Researcher: The target is phosphopantetheine adenylyltransferase from Dehalococcoides mccartyi: MIAIYPGRFDPVTLGHLSVARRASGFCDRLIIAVFDNPAKPGLFTAAERVDLIKQSVKDLPNVEVHSFSGLMVNFARRMGVSLIIRGLRVGADFEREMEMYVMNRRLDEGIELCCLFSEPQYQYLSASLIKEVVMLGGDSSGLISEHVADALKNKLASA

The starting nanobody, numbered sequentially along its chain, is: EVKLVESGGGLVQPGGSLRLSCAASGGTFSVHSMGWYRQTPGKQRDLVADIETDGRTEYGDSVKGRFTISRDNTKNTVYLQMNSLKPEDTAVYYCARLEVVYSDDNIYFYVYWGQGTQVTVSS

This is the structural model for those sequences.
């Protein structure tokens, strides 16, 4: 079973990594798929986001990291994926995930959605919150990996 | 209120050609991936072709070399040139627009569909 975990990851958080590590435990291959949208760039480029995630998951031999653009279902088909992994933090996430699943089923009935609840300590964690914390000089320990924190500080310092 | 209006479908003989057009309104056309899908009764919608915001294209295997997708961002229109048509190409053809919704850290992938245009290839 090959699964995809698509997202923005700008940057990757310990919440994202929690989902990825748990998902990697029940699939043969996990592809973490970084969405590349040139029309709406993030703080990090897609290549930077891919690299930061690769460093975070070096210890997981069945995990790959790729960027993609266009329709997620088309990327999943190219990669031979049958399962989409997503995380759920709050109730609004559930409604959006359900809508996305229904739409993706129309494109490919062979793709299923698996949602993993966020661990309690990450329920309200977001990349946007972390960017704000670091910008204000706050402590990001326990929220992002050290190499991600360093990269974020450097990115915000040069802005 | 995204609106996608397809045109150019119809009846054509095997070996013939058609050009489909999809006029898009609602939002900024140039920042969206666009595509054409087709559906026969009782089956899922299949990718025919898509075109990214930067012009990269992808085609379904059965239409590669015969169909060409293009876009005109000044007219908010995507086209499908269909050549060397076969009876197997008979379907309803749908225009599609990728809609990406950003909600803090999360992104969600939605697709808006047109009403569809019938293409029938028969002698």
């Amino acid at each position: 079973m090959i699964a995809i975990y698509p997202g923005r990851f700008d940057p990757v958080t310990l919440g994202h990594l929690s989902v990825a590590r748990r998902a990697s435990g029940f699939c043969d291959r996990l592809i973490i798929a970084v969405f590349d949208n040139p029309a709406k760039p993030g703080l990090f480029t897609a290549a930077e986001r891919v690299d930061l995630i690769k460093q975070s998951v070096k210890d997981l031999p069945n995990v790959e990291v790729h960027s993609f653009s266009g329709l997620m279902v088309n990327f999943a088909r190219r990669m031979g994926v049958s399962l989409i992994i997503r995380g759920l933090r709050v109730g609004a996430d559930f409604e959006r995930e359900m809508e996305m699943y229904v739409m993706n089923r129309r494109l490919d009935e062979g793709i299923e959605l698996c949602c993993l609840f966020s661990e309690p300590q990450y329920q309200y964690l977001s990349a946007s919150l972390i960017k704000e914390v670091v910008m204000l000089g706050g402590d990001s320990s326990g929220l992002i990996s050290e190499h991600v924190a360093d990269a974020l500080k450097n990115k915000l310092a040069s802005a | 209120e995204v609106k996608l209006v397809e045109s150019g479908g119809g009846l054509v003989q095997p070996g013939g050609s058609l050009r489909l057009s999809c006029a898009a309104s609602g939002g900024t056309f140039s920042v969206h991936s666009m595509g054409w899908y087709r559906q026969t009764p009782g089956k899922q919608r299949d990718l025919v072709a898509d075109i990214e915001t930067d012009g990269r294209t992808e085609y379904g295997d059965s239409v590669k070399g015969r169909f060409t997708i293009s876009r005109d961002n000044t007219k908010n229109t995507v086209y499908l040139q269909m050549n060397s048509l076969k009876p197997e190409d008979t379907a309803v053809y749908y225009c599609a627009r990728l809609e990406v919704v950003y909600s803090d850290d999360n992104i969600y992938f939605y697709v808006y569909w047109g009403q569809g245009t019938q293409v029938t290839v028969s002698s």

Modeller: Every structure and every verdict on binding here comes from computation rather than measurement.

Researcher: The first trial changes the binder's tyrosine 108 to aspartate, in CDR3. The tyrosine hydrogen-bonds to target Asp93 and lies against Arg96, Glu97 and Met100. What happens?

Modeller: The substitution is predicted to diminish binding greatly. No reliable pose emerges, but the likely costs are losing the ring and placing a negative charge near two target acids.

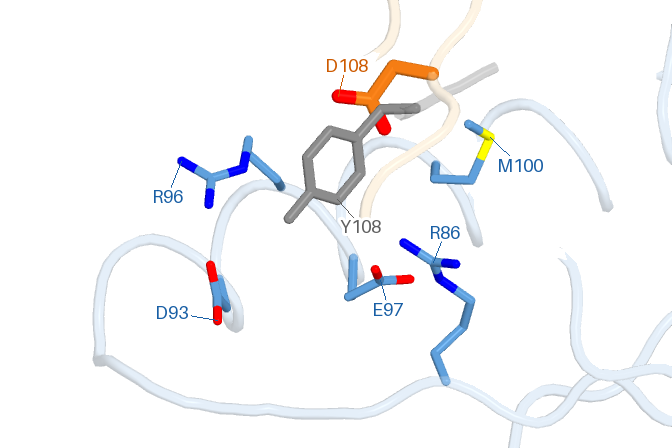
Tyrosine 108 to aspartate, with the old side chain gray, the new one orange, and target residues including Asp93, Arg96 and Glu97 blue. Dashes in these pictures mark polar contacts in a single prediction; the discussion ignores those that don't recur across predictions.

Researcher: What about asparagine 106 to serine in CDR3? The asparagine hydrogen-bonds to target Asp93.

Modeller: It scores below the parent sequence, the best design so far, which is still the starting one. The pose is uncertain, though serine may be too short to reach Asp93.

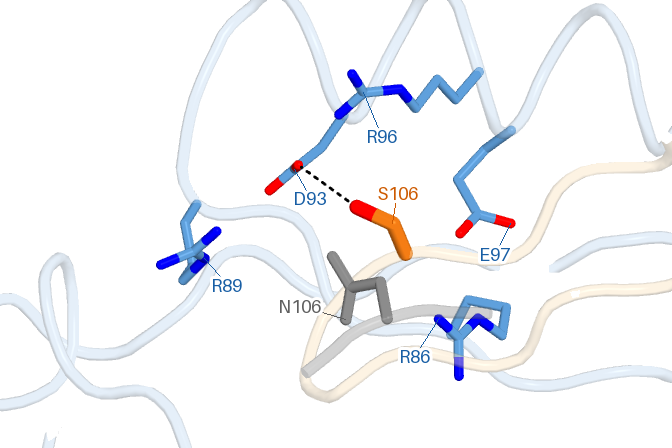
Asparagine 106 to serine, near target Arg89 and Asp93.

Researcher: CDR3's Phe109 rests against target Phe35, Phe68, Met72 and Met100. How does phenylalanine 109 to isoleucine fare?

Modeller: It is computed to be unfavorable. Without a dependable structure, I can only suggest that a side chain branching so close to the backbone fits this site poorly, despite being hydrophobic.

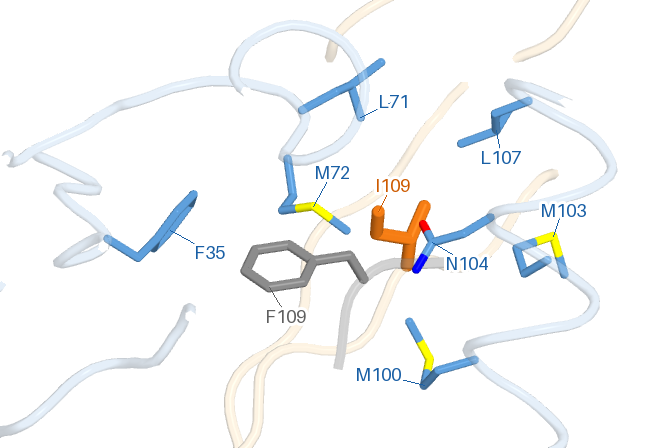
Phenylalanine 109 to isoleucine, among target Phe35, Met72 and Met100.

Researcher: And serine 33 to leucine in CDR1, where the serine has no consistent target contact?

Modeller: That scores about level with the parent sequence and is not kept. Leucine reaches target Gly70 and Leu71, and binder Ser103 meets target Arg96, but binder Leu98 loses Gly70. The gains and loss may cancel.

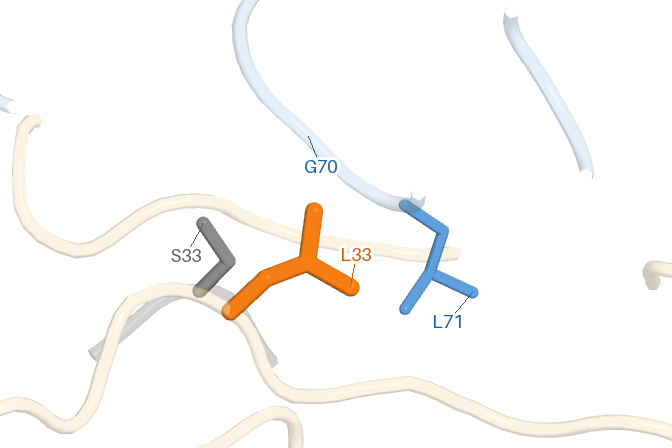
Serine 33 to leucine, beside target Gly70 and Leu71.

Researcher: Tyrosine 108 to glycine removes the side chain that meets target Asp93, Arg96, Glu97 and Met100. What is the prediction?

Modeller: It is expected to reduce affinity. The binder cannot be placed with confidence, but glycine presumably leaves that helical surface uncovered and makes the loop more flexible.

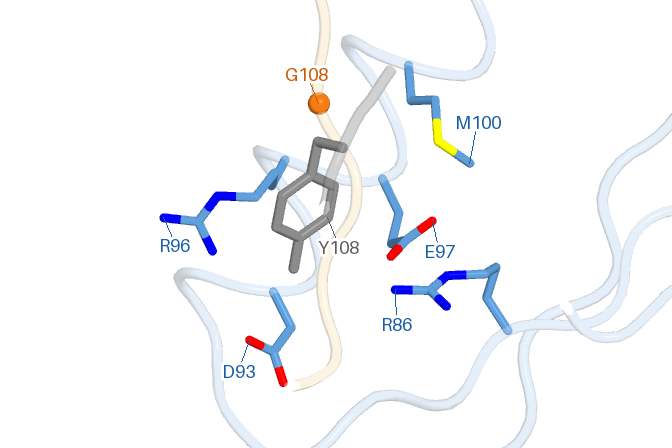
Tyrosine 108 to glycine, near target Asp93, Arg96 and Met100.

Researcher: Tyr110 in CDR3 hydrogen-bonds to target Glu99 and touches Met100 and Met103. What does tyrosine 110 to glutamate do?

Modeller: This variant scores below the parent sequence. Its geometry is unresolved, though a carboxylate would plausibly repel Glu99 and cover the methionines less well than a ring.

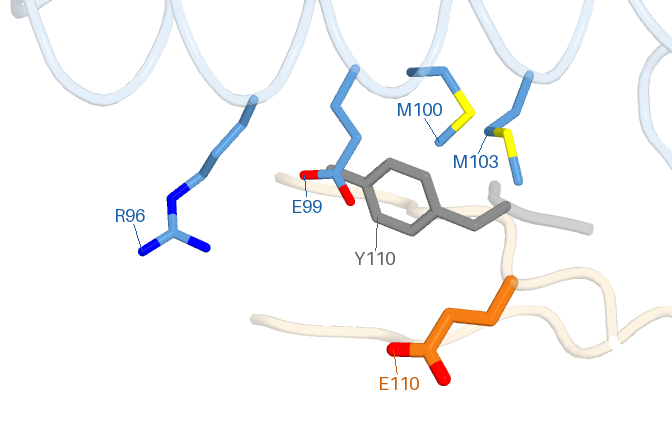
Tyrosine 110 to glutamate, near target Glu99, Met100 and Met103.

Researcher: Next is tyrosine 102 to tryptophan in CDR3. The tyrosine lies against target Arg8 and Lys40 and hydrogen-bonds to Asn37.

Modeller: The substitution is predicted to diminish binding, and gives no trustworthy pose. Tryptophan is bulkier and lacks the hydroxyl, so it may neither fit the space nor preserve the hydrogen bond.

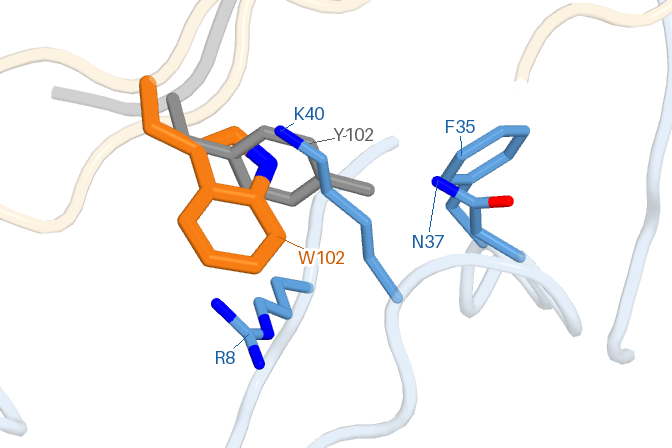
Tyrosine 102 to tryptophan, beside target Arg8, Asn37 and Lys40.

Researcher: How about tyrosine 108 to lysine, putting a positive charge where the ring meets target Asp93, Arg96, Glu97 and Met100?

Modeller: It is computed to be unfavorable, and its contacts cannot be assigned. With both charges and glycine scoring below tyrosine, the missing aromatic side chain looks like the common cause.

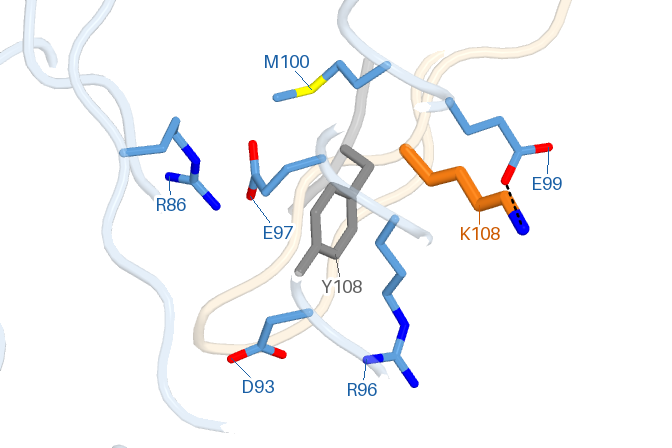
Tyrosine 108 to lysine, near target Asp93, Arg96 and Glu97.

Researcher: Ser103 in CDR3 only grazes target Arg89 and Arg96. What follows from serine 103 to arginine?

Modeller: Predicted binding is essentially unchanged, so serine stays. The arginine leans on Arg96, while binder Tyr110 loses target Met103. Repulsion between the two arginines may help offset the added contact.

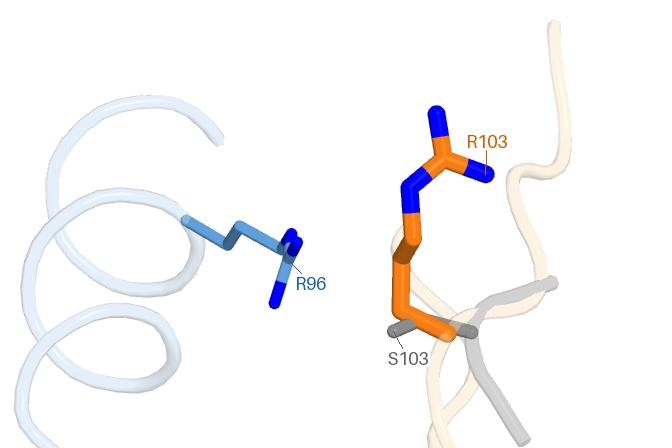
Serine 103 to arginine, beside target Arg96.

Researcher: And valine 111 to leucine in CDR3? The valine touches target Met103.

Modeller: That is expected to enhance affinity greatly, and the variant becomes the parent sequence. Leucine keeps Met103 and also reaches target Leu71, probably filling a hydrophobic gap between them. Binder Tyr108 gains a hydrogen bond to target Glu97, and binder Tyr110 one to the backbone of target Arg96. In exchange, binder Tyr37 leaves Leu71, and binder Asp105 and Asn106 lose their hydrogen bonds to target Ser128 and Asp93, respectively.

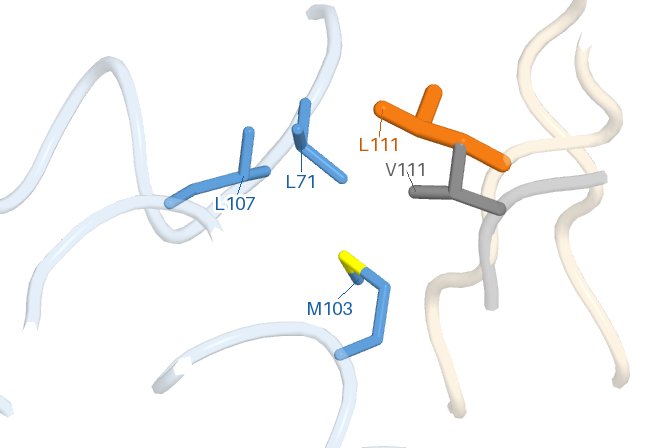
Valine 111 to leucine, among target Leu71, Met103 and Leu107.

Researcher: With Leu111 in place, binder Tyr110 bonds to the target's Arg96 backbone and rests on Glu99 and Met100. How does tyrosine 110 to glutamate fare here?

Modeller: It scores far below the parent sequence. Glutamate makes only glancing contact with target Arg96 and Met103. Both backgrounds suggest that this helix suits a broad ring better than an acid.

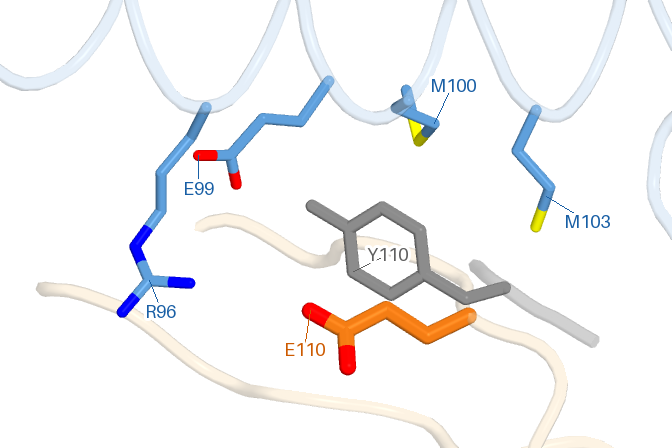
Tyrosine 110 to glutamate, near target Arg96, Glu99 and Met103.

Researcher: Binder Phe109 now touches target Phe35, Phe68, Leu71, Met72 and Met100. What about phenylalanine 109 to glutamine?

Modeller: It is predicted to boost binding and is carried forward. Glutamine hydrogen-bonds to the backbone of target Gly70 and Met72 while staying against Leu71 and Met72, and binder Ile107 gains contact with Met72. This greasy-looking site apparently rewards an amide that can pair with its backbone groups. Isoleucine cannot do that, although its trial uses an earlier parent sequence.

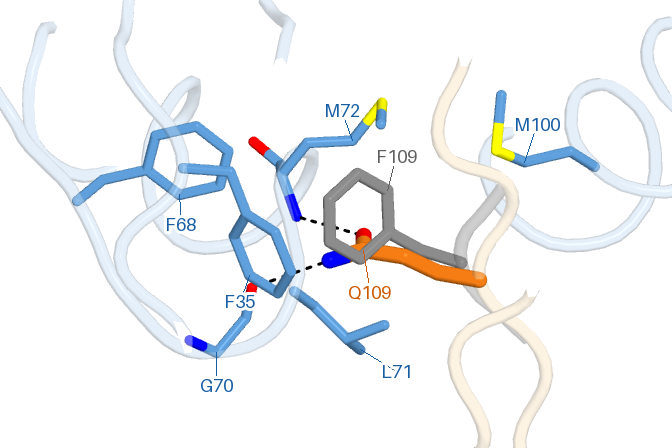
Phenylalanine 109 to glutamine, among target Phe35, Gly70, Leu71 and Met72.

Researcher: Asp105 in CDR3 sits against target Ser126 and Ala127, bonding to the latter's backbone. What does aspartate 105 to histidine do?

Modeller: It is computed to be neutral and is not adopted. Histidine instead touches and hydrogen-bonds to target Arg89, while binder Asn106 bonds to the backbone of target Gly87. That looks like an even trade.

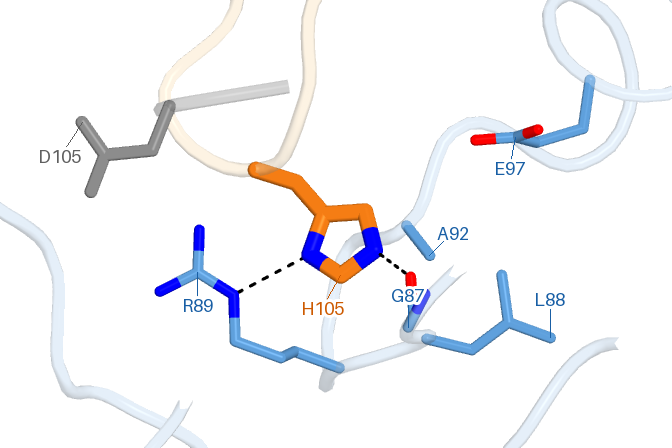
Aspartate 105 to histidine, with the old binder laid onto the new pose, near target Gly87 and Arg89.

Researcher: And aspartate 105 to glutamate, starting from the same contacts with target Ser126 and Ala127?

Modeller: Expected affinity stays about the same, and aspartate remains. Glutamate hydrogen-bonds to target His16 and touches Arg89 and Ser126. Binder Gln44 swaps backbone bonds with target Arg105 and Arg106 for one with Leu107, and loses target Asp108. Binder position 105 seems to have several comparable partners within reach.

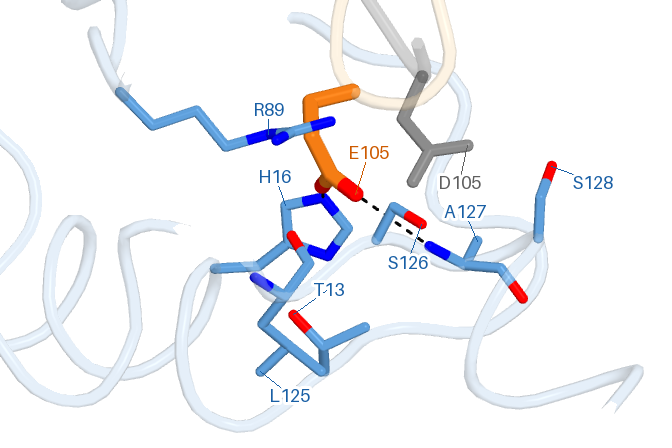
Aspartate 105 to glutamate, near target His16, Arg89 and Ser126.

Researcher: In CDR1, Val31 now just brushes target Ala39. How does valine 31 to tyrosine compare?

Modeller: It scores alongside the parent sequence, which stands. Tyrosine also scarcely reaches Ala39, so its extra bulk probably adds little to the interface.

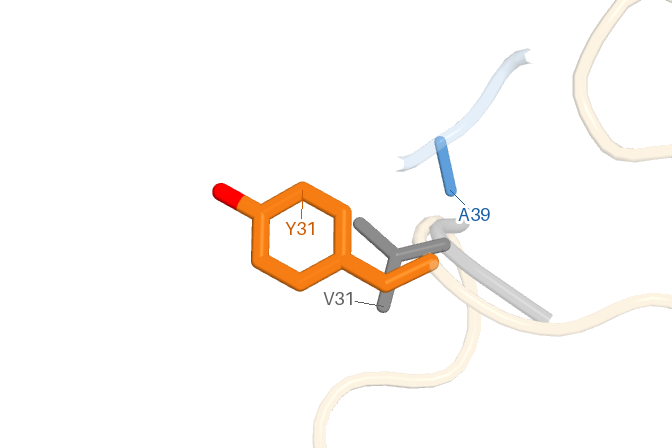
Valine 31 to tyrosine, near target Ala39.

Researcher: What about tyrosine 108 to leucine? The tyrosine currently covers target Arg96, Glu97 and Met100, and hydrogen-bonds to Glu97.

Modeller: The substitution is expected to reduce affinity. Leucine retains Arg96 and Met100 but loses Glu97, while binder Ser103 gains a hydrogen bond and contact with Arg96. Hydrophobic bulk alone seems unable to replace the ring and its hydroxyl.

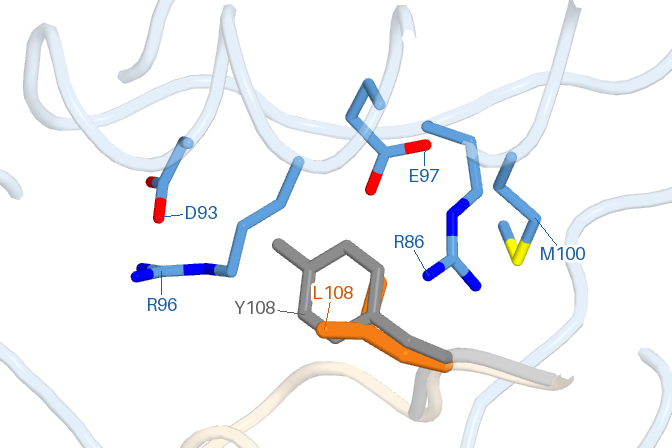
Tyrosine 108 to leucine, near target Arg96, Glu97 and Met100.

Researcher: Glu52 in CDR2 touches target Ser69 and hydrogen-bonds to it and to the Gly70 backbone. What happens with glutamate 52 to phenylalanine?

Modeller: It is computed to be favorable and is kept. The ring lies against Ser69 and Gly70, and binder Arg56 now hydrogen-bonds to Ser69. Glycine leaves the backbone accessible, which probably suits a flat ring, while the arginine may make up for some of the lost polar contact.

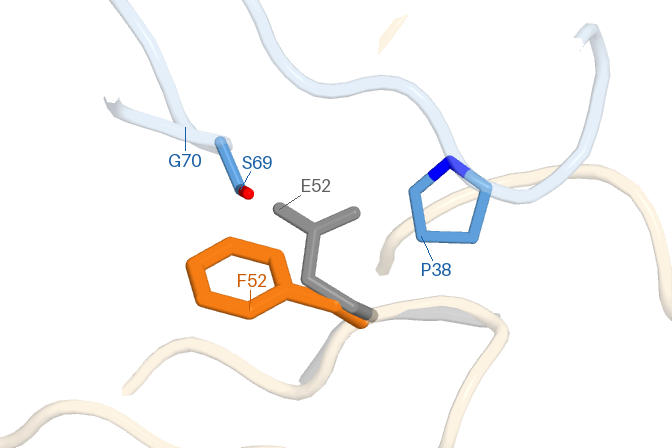
Glutamate 52 to phenylalanine, beside target Pro38, Ser69 and Gly70.

Researcher: Which design ranks highest overall?

Modeller: The one combining valine 111 to leucine, phenylalanine 109 to glutamine and glutamate 52 to phenylalanine. It scores far above the start, with a confidently predicted interface. Its sequence is: EVKLVESGGGLVQPGGSLRLSCAASGGTFSVHSMGWYRQTPGKQRDLVADIFTDGRTEYGDSVKGRFTISRDNTKNTVYLQMNSLKPEDTAVYYCARLEVVYSDDNIYQYLYWGQGTQVTVSS

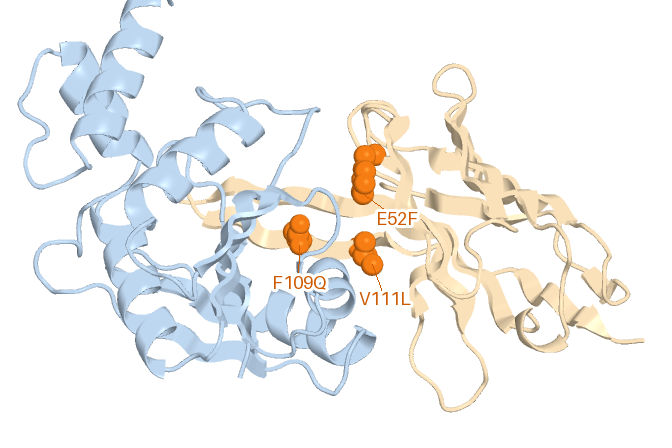
The whole final complex, with the target pale blue, the binder pale orange and side chains that differ from the start as orange spheres.

Researcher: So what does this target want from a binder?

Modeller: The predictions favor an interface carried mainly by CDR3, spanning the target's Ser69 to Met72 stretch and its helix from Arg96 to Met103. On the binder, they prefer leucine at 111 to bridge hydrophobic side chains, glutamine at 109 to pair with the target's backbone, and a flat phenylalanine ring at 52 in CDR2. Tyrosines at 102, 108 and 110 each combine packing with a hydrogen bond, and score above every replacement tried.

The predictions argue against acids at 108 and 110 most strongly, and also against glycine, lysine or leucine at 108, isoleucine at 109, tryptophan at 102 and serine at 106. The substitutions tried at 31, 33, 103 and 105 leave predicted binding about the same, so a larger side chain or a new contact is not by itself a gain.